Scientist: The target is a sulfhydryl oxidase from red algae: MQAVAENDRMGGAKASDGAGAESSEENAVDRETLGRATWTFLHTLAAAYPERPSVERQRKTSLFMTLFAELYPCETCADGFQEIVANHPPRTQSNAAFARWMCEVHNEVNVSIGKPVYDCSRASERWGTCESCKGHEKELDDFLSIANLPGGAKSKK

The starting nanobody, numbered sequentially, is: QVQLQESGGGLVQAGGSLKLSCTASGLTSSIHSMGWFRQIARKKREFVASIFTTDGSTNYLDSVKGRFIISRDDAKNTLYLQMNSLKPEDTAVYYCAAGVAILKSTDESRFQYWGQGTQVTVSS

Predicted complex (target, then binder):
Amino acid sequence: MQAVAENDRMGGAKASDGAGAESSEENAVDRETLGRATWTFLHTLAAAYPERPSVERQRKTSLFMTLFAELYPCETCADGFQEIVANHPPRTQSNAAFARWMCEVHNEVNVSIGKPVYDCSRASERWGTCESCKGHEKELDDFLSIANLPGGAKSKK
Amino acid sequence: QVQLQESGGGLVQAGGSLKLSCTASGLTSSIHSMGWFRQIARKKREFVASIFTTDGSTNYLDSVKGRFIISRDDAKNTLYLQMNSLKPEDTAVYYCAAGVAILKSTDESRFQYWGQGTQVTVSS
Repeated sequence: MQAVAENDRMGGAKASDGAGAESSEENAVDRETLGRATWTFLHTLAAAYPERPSVERQRKTSLFMTLFAELYPCETCADGFQEIVANHPPRTQSNAAFARWMCEVHNEVNVSIGKPVYDCSRASERWGTCESCKGHEKELDDFLSIANLPGGAKSKK
Repeated sequence: QVQLQESGGGLVQAGGSLKLSCTASGLTSSIHSMGWFRQIARKKREFVASIFTTDGSTNYLDSVKGRFIISRDDAKNTLYLQMNSLKPEDTAVYYCAAGVAILKSTDESRFQYWGQGTQVTVSS
């Protein structure tokens, strides 16, 4: 997200030490920190995605990615991510397809900012599930249903 | 990690034809686009043609449209450029390129893997 409009480096959290934020609030989050947290979340979401998702889960996941791109709190980053999602819609038919799609989107962002790219045939070796968060897909489905989103009738896995 | 090898360059008279090949090897499953660029002496490398591997869509430099045909053979991991009605202005080193980027673009910065280039010379 941050990367379509900006320079995003894996693990480079300290680039914003006071220089760009000296006129900002002391609790501000810099773009690199936001970006790393975002990719951690997105790749974990993809790794936990069902192997055989229901039609409803597929629809919810596509909607989520569209809304996520629109609402990302960096306007130029969000514009870039929206372009990516519009031209390369989420592949939500399986865990492997969605995880690979997420890696491809990450590479698109890295290409735009000149960062190295990943081999998406090996995405699972780089990004895994949250072992302490078992049941993640159920929690997401419940959240989307409670939020009363389009197509947000309570879903089943 | 992806390696590209061009072949098929050479000398040809104006009006003639030539077919370039580019064989990809290594971790090619991440490639979403392949294309040809050319470098005319003392000029910036310019886009010639590309093919998007997911849907087969193609794009061409305006000056070669209708004369050049890009195609690929997925079974052989080989990209082709059929060049017809060649002109002296087509004289250049032709480079095969491959990229992981998913948005269609003709910009060379979006291609991560490059061949060594093959010379095409079109005589009057």

Where do they meet?

Colleague: The binder's CDR1 and CDR3 loops contact the target's helical stretches E83–N87 and R100–S112, and its loop residues H88 and V117–S121. All structures and binding effects here are computed, not measured. Each trial is compared with the reference, the best design so far.

Scientist: Binder A101, in CDR3, rests against target V111. Would you expect A to G at position 101 to help engagement?

Colleague: Yes, it should help, and it enters the reference. Glycine only grazes target E108 and V111, and binder L103 loses target E83, so contacts don't explain the gain.

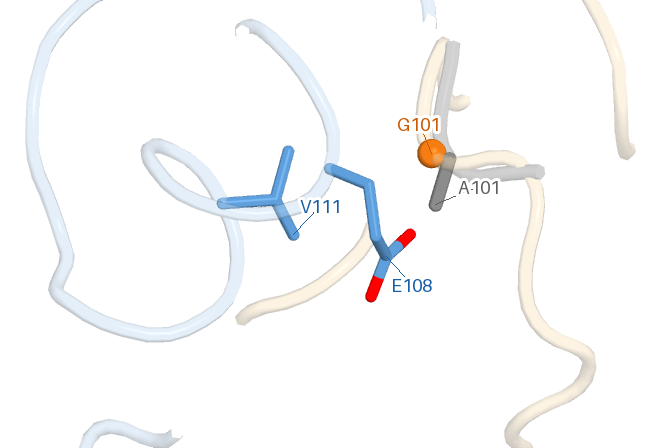
A to G at position 101 near target E108 and V111, with the old side chain gray, the new orange and target residues blue. Throughout, dashed lines are the polar contacts of just the one model drawn; the text follows the consensus of the predictions, so the two can differ.

Scientist: Binder L103 packs against target N87 and E108. True or false: L to I at position 103 weakens predicted binding.

Colleague: False; it is predicted to bind about as well, so leucine stays. Isoleucine loses target N87 but keeps the backbone hydrogen bond to E108, which may matter more.

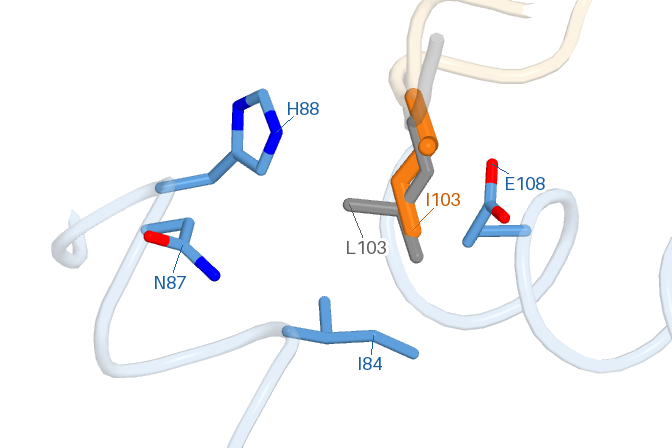
L to I at position 103, beside target N87 and E108.

Scientist: In CDR1, binder L27 touches target D119. With L to M at position 27, do we lose predicted affinity?

Colleague: No, the prediction is a gain, and M27 joins the reference. It touches the same residue; perhaps its flexible chain fits more comfortably.

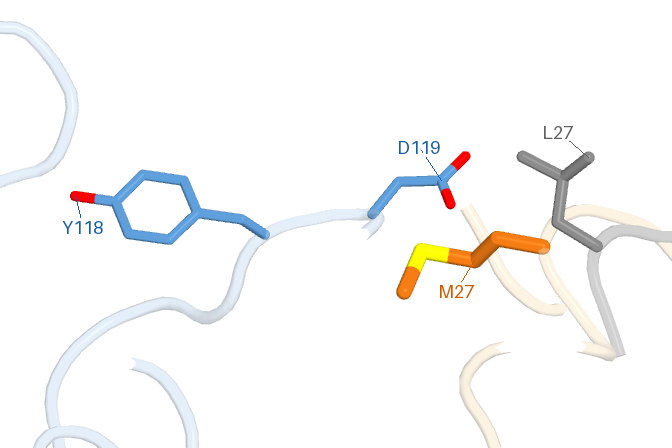
L to M at position 27, beside target Y118 and D119.

Scientist: Binder S29 makes a backbone hydrogen bond to target R100. Should S to D at position 29 make the binder stick better?

Colleague: No, predicted binding stays roughly where it is, and serine remains. The backbone bond persists, and the new negative charge forms no salt bridge with that arginine.

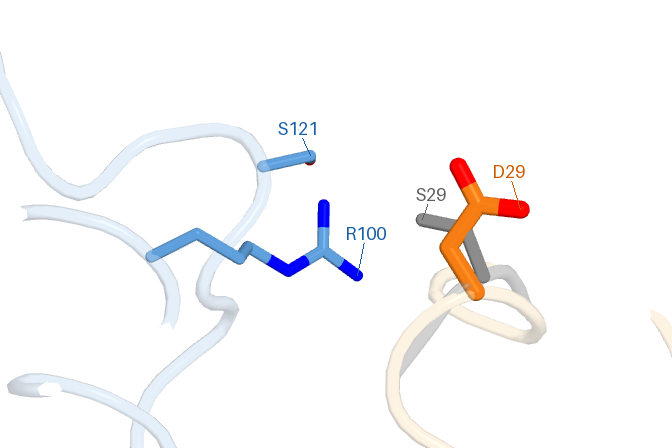
S to D at position 29, near target R100 and S121.

Scientist: Binder L103 still touches target N87 and E108. With L to M at position 103, which way would binding move?

Colleague: Upward, in the prediction, so M103 is kept. It retains those contacts and adds target E83 and I84, probably because a longer, unbranched chain reaches further along that helix.

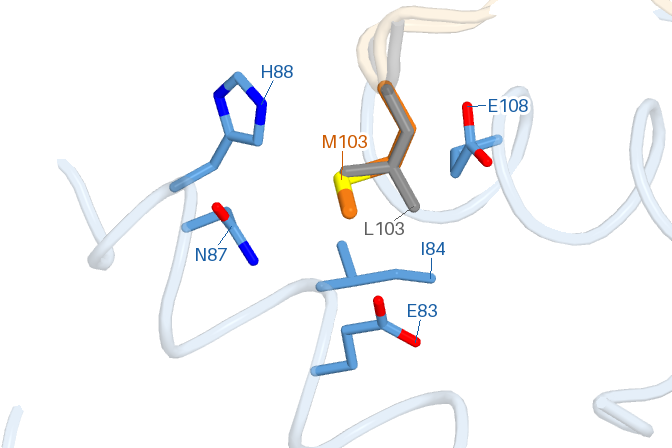
L to M at position 103, near target E83, I84, N87 and E108.

Scientist: Binder S30 hydrogen-bonds to target D119 and the C120 backbone. Would S to N at position 30 be worth keeping?

Colleague: Not especially; predicted binding barely changes, so serine stays. Asparagine's amide makes the same bonds and packs against target D119, while binder V100 loses target N107.

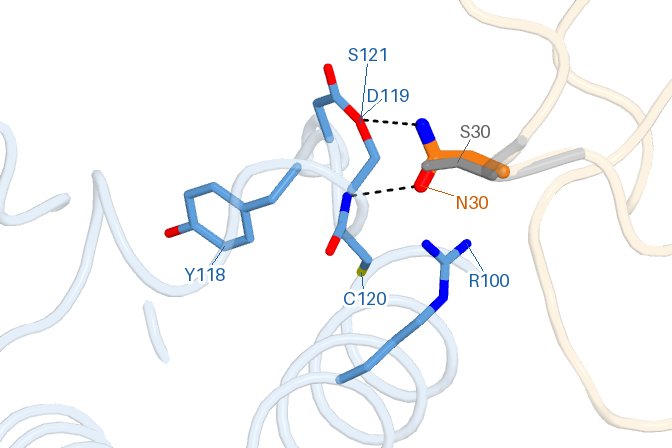
S to N at position 30, beside target D119 and C120.

Scientist: With binder S30 making those same bonds, would you expect S to I at position 30 to help?

Colleague: No, it should hinder engagement greatly, and is discarded. Isoleucine lies against target V117 and D119, but its side chain cannot hydrogen-bond, the likely problem. Binder S29 also switches from target R100 to D119, and some CDR3 packing disappears.

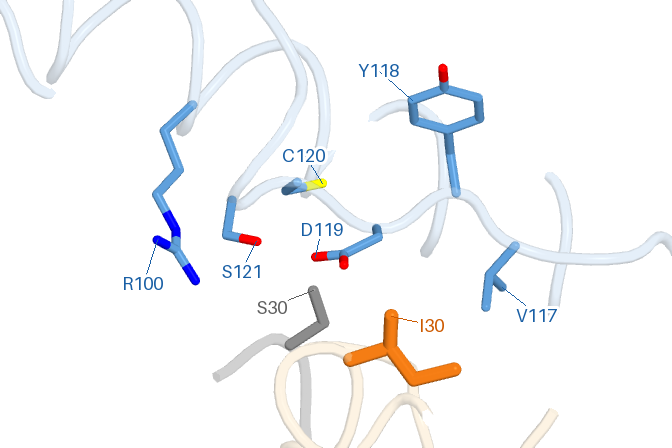
S to I at position 30, near target V117, D119 and C120.

Scientist: Consider M to H at position 27, I to M at 102 and R to Y at 110. Binder M27 touches target D119; I102 packs against target H88, E104, V105 and E108; R110 forms a salt bridge with target E108. True or false: predicted binding drops.

Colleague: True, it is predicted to bind far less well, so the reference stands. The model cannot place the binder reliably. Tyrosine cannot make that salt bridge, but no single change can be blamed.

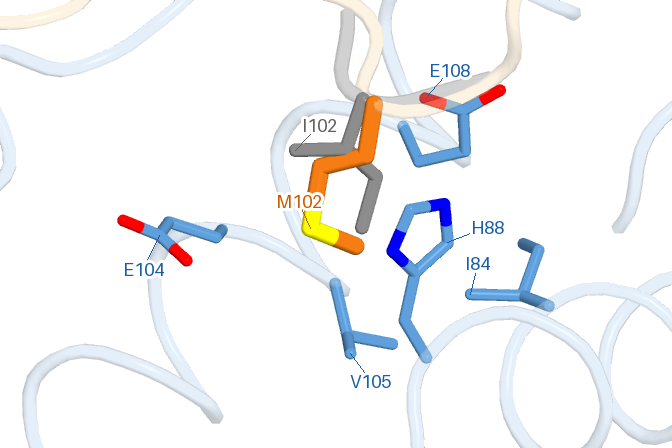
I to M at position 102, near target H88, E104, V105 and E108.

Scientist: Binder M27, S29 and H32 contact target D119, R100 and E104, respectively. With M to L at position 27, S to D at 29 and H to Y at 32, do we lose predicted affinity?

Colleague: Yes, predicted affinity falls sharply, and none is kept. Those contacts survive, and binder Y32 even hydrogen-bonds to target E104, so they don't explain it. L27 undoes an earlier gain and D29 was neutral alone; tyrosine's bulk is a possible, unisolated cause.

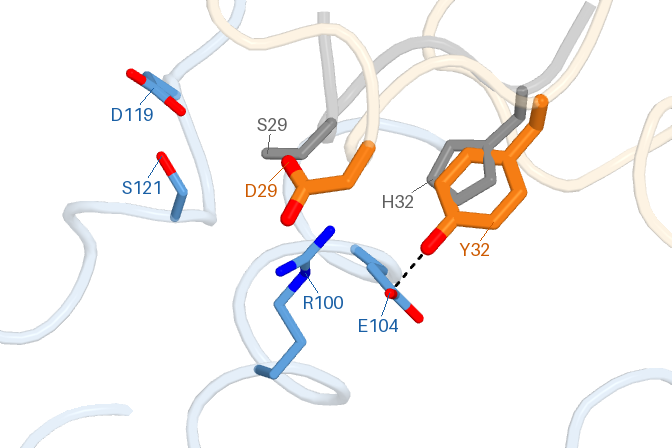
S to D at position 29 and H to Y at 32, near target R100 and E104.

Scientist: Binder S30 bonds to target D119 and C120, while Q112 and Y113 just brush target V111 and V117, respectively. Should S to N at position 30, Q to N at 112 and Y to F at 113 improve sticking?

Colleague: Yes, predicted binding improves, and all three enter the reference. Binder N30 keeps both bonds and adds packing, N112 remains peripheral, and F113 settles against target V117. That hydrophobic pairing may help, though the credit cannot be divided.

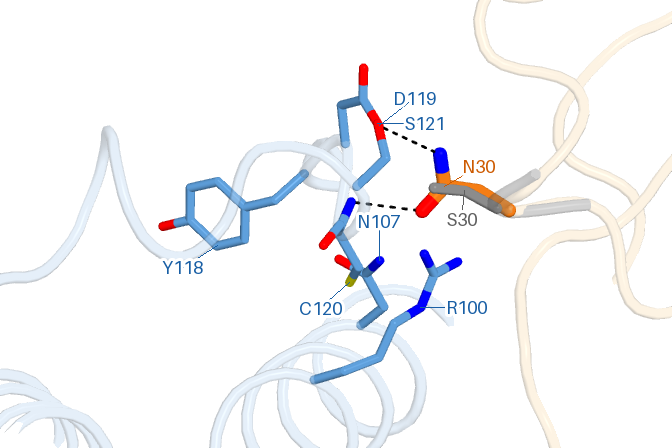
S to N at position 30, beside target Y118, D119 and C120.

Scientist: Binder N30 now bonds to target D119 and C120. With N to Y at position 30, where would binding go?

Colleague: Steeply downward, by prediction, so asparagine stays. Tyrosine packs against target Y118 and D119 but makes neither bond, probably being too large to position its hydroxyl.

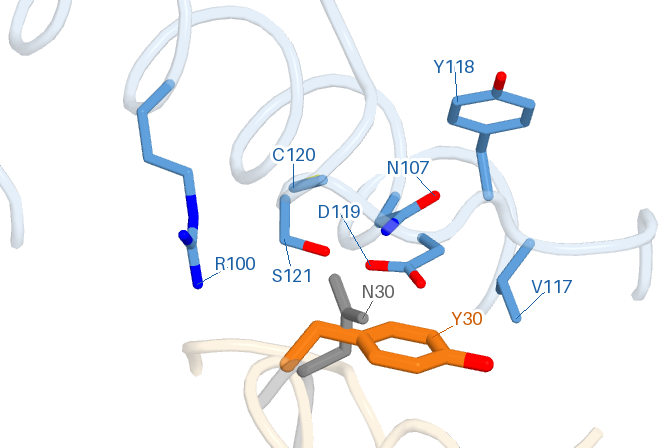
N to Y at position 30, near target Y118, D119 and C120.

Scientist: Binder F113 leans on target V117. Would F to V at position 113 be worth adopting?

Colleague: No, predicted binding declines greatly. Valine has no stable contact with the target, suggesting that hydrophobicity here also needs reach.

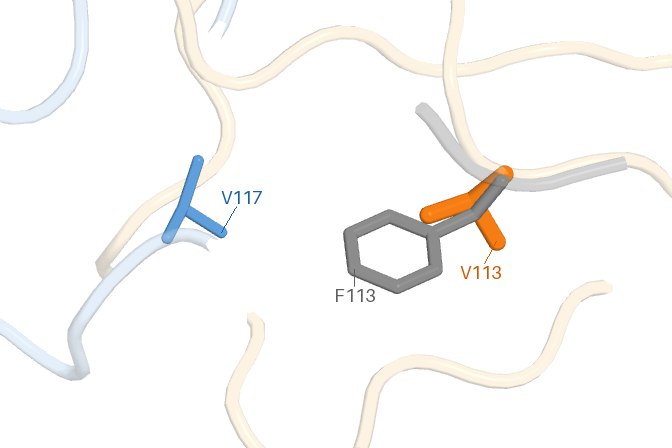
F to V at position 113, with target V117.

Scientist: Binder I102 sits among target H88, E104, V105 and E108. Would you expect I to L at position 102 to help?

Colleague: No, modelled engagement seems unaffected, and isoleucine remains. Leucine keeps that packing and the backbone bonds to target H88 and E108, though binder M103 loses target I84. Either shape apparently fits.

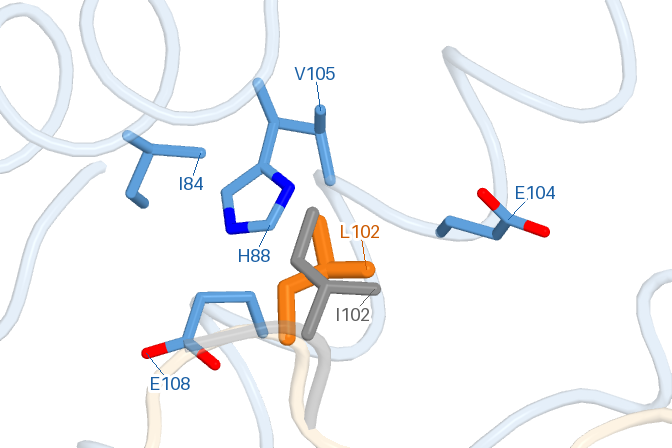
I to L at position 102, near target H88, E104, V105 and E108.

Scientist: Binder V100 packs against target V117. True or false: V to I at position 100 weakens predicted binding.

Colleague: True, the predicted loss is large, so valine stays. Isoleucine keeps target V117 and adds N107, so lost contacts aren't the explanation; the extra carbon may crowd the site.

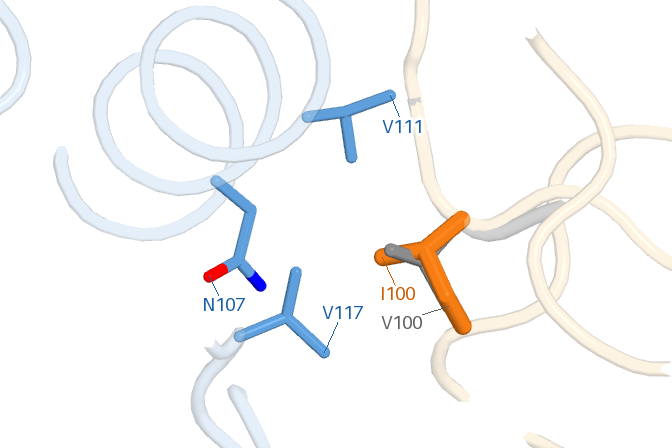
V to I at position 100, near target N107 and V117.

Scientist: Binder S29 bonds to target R100, N30 bonds to target D119 and C120, and N112 skims target V111 and V117. With S to R at position 29, N to Q at 30 and N to I at 112, do we lose predicted affinity?

Colleague: Yes, predicted affinity falls heavily, and none is kept. Binder I112 packs against target V117, but R29 brings positive charge near target R100, and Q30 loses target C120 while keeping D119. Repulsion and the missing bond may both contribute.

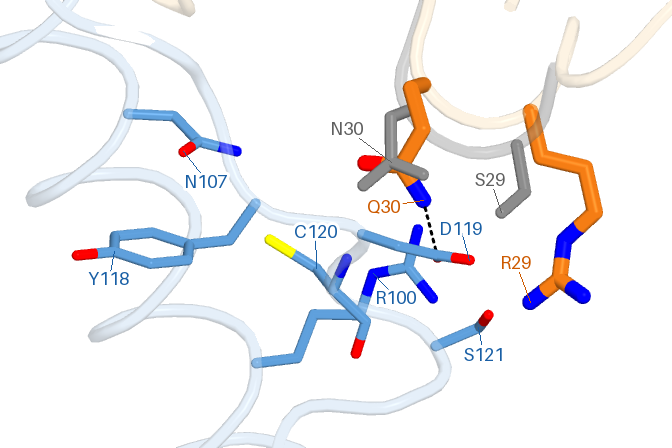
S to R at position 29 and N to Q at 30, near target R100, D119 and C120.

Scientist: Which design is best overall?

Colleague: The one carrying M27, N30, G101, M103, N112 and F113, predicted to bind far better than the start, with a confidently modelled interface: QVQLQESGGGLVQAGGSLKLSCTASGMTSNIHSMGWFRQIARKKREFVASIFTTDGSTNYLDSVKGRFIISRDDAKNTLYLQMNSLKPEDTAVYYCAAGVGIMKSTDESRFNFWGQGTQVTVSS

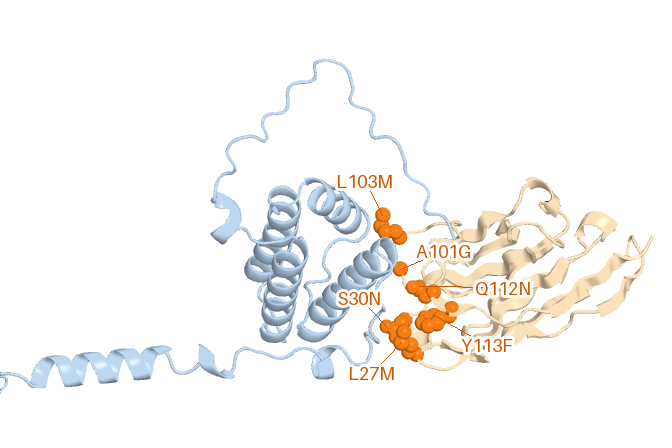
The final complex, with the target pale blue, the binder pale orange and changed side chains as orange spheres.

Scientist: So what does this target want?

Colleague: In CDR1, the predictions favor methionine at 27 and serine or asparagine at 30, bonding to target D119 and the C120 backbone. In CDR3, they favor valine at 100 and phenylalanine at 113 against target V117, glycine at 101, isoleucine or leucine at 102, and methionine at 103 reaching target E83 and I84. The best design also retains H32 against target E104 and R110's salt bridge to target E108, though neither is tested alone.

The predictions discourage isoleucine or tyrosine at 30, more bulk at 100, a short side chain at 113 and, less certainly, positive charge at 29 beside target R100.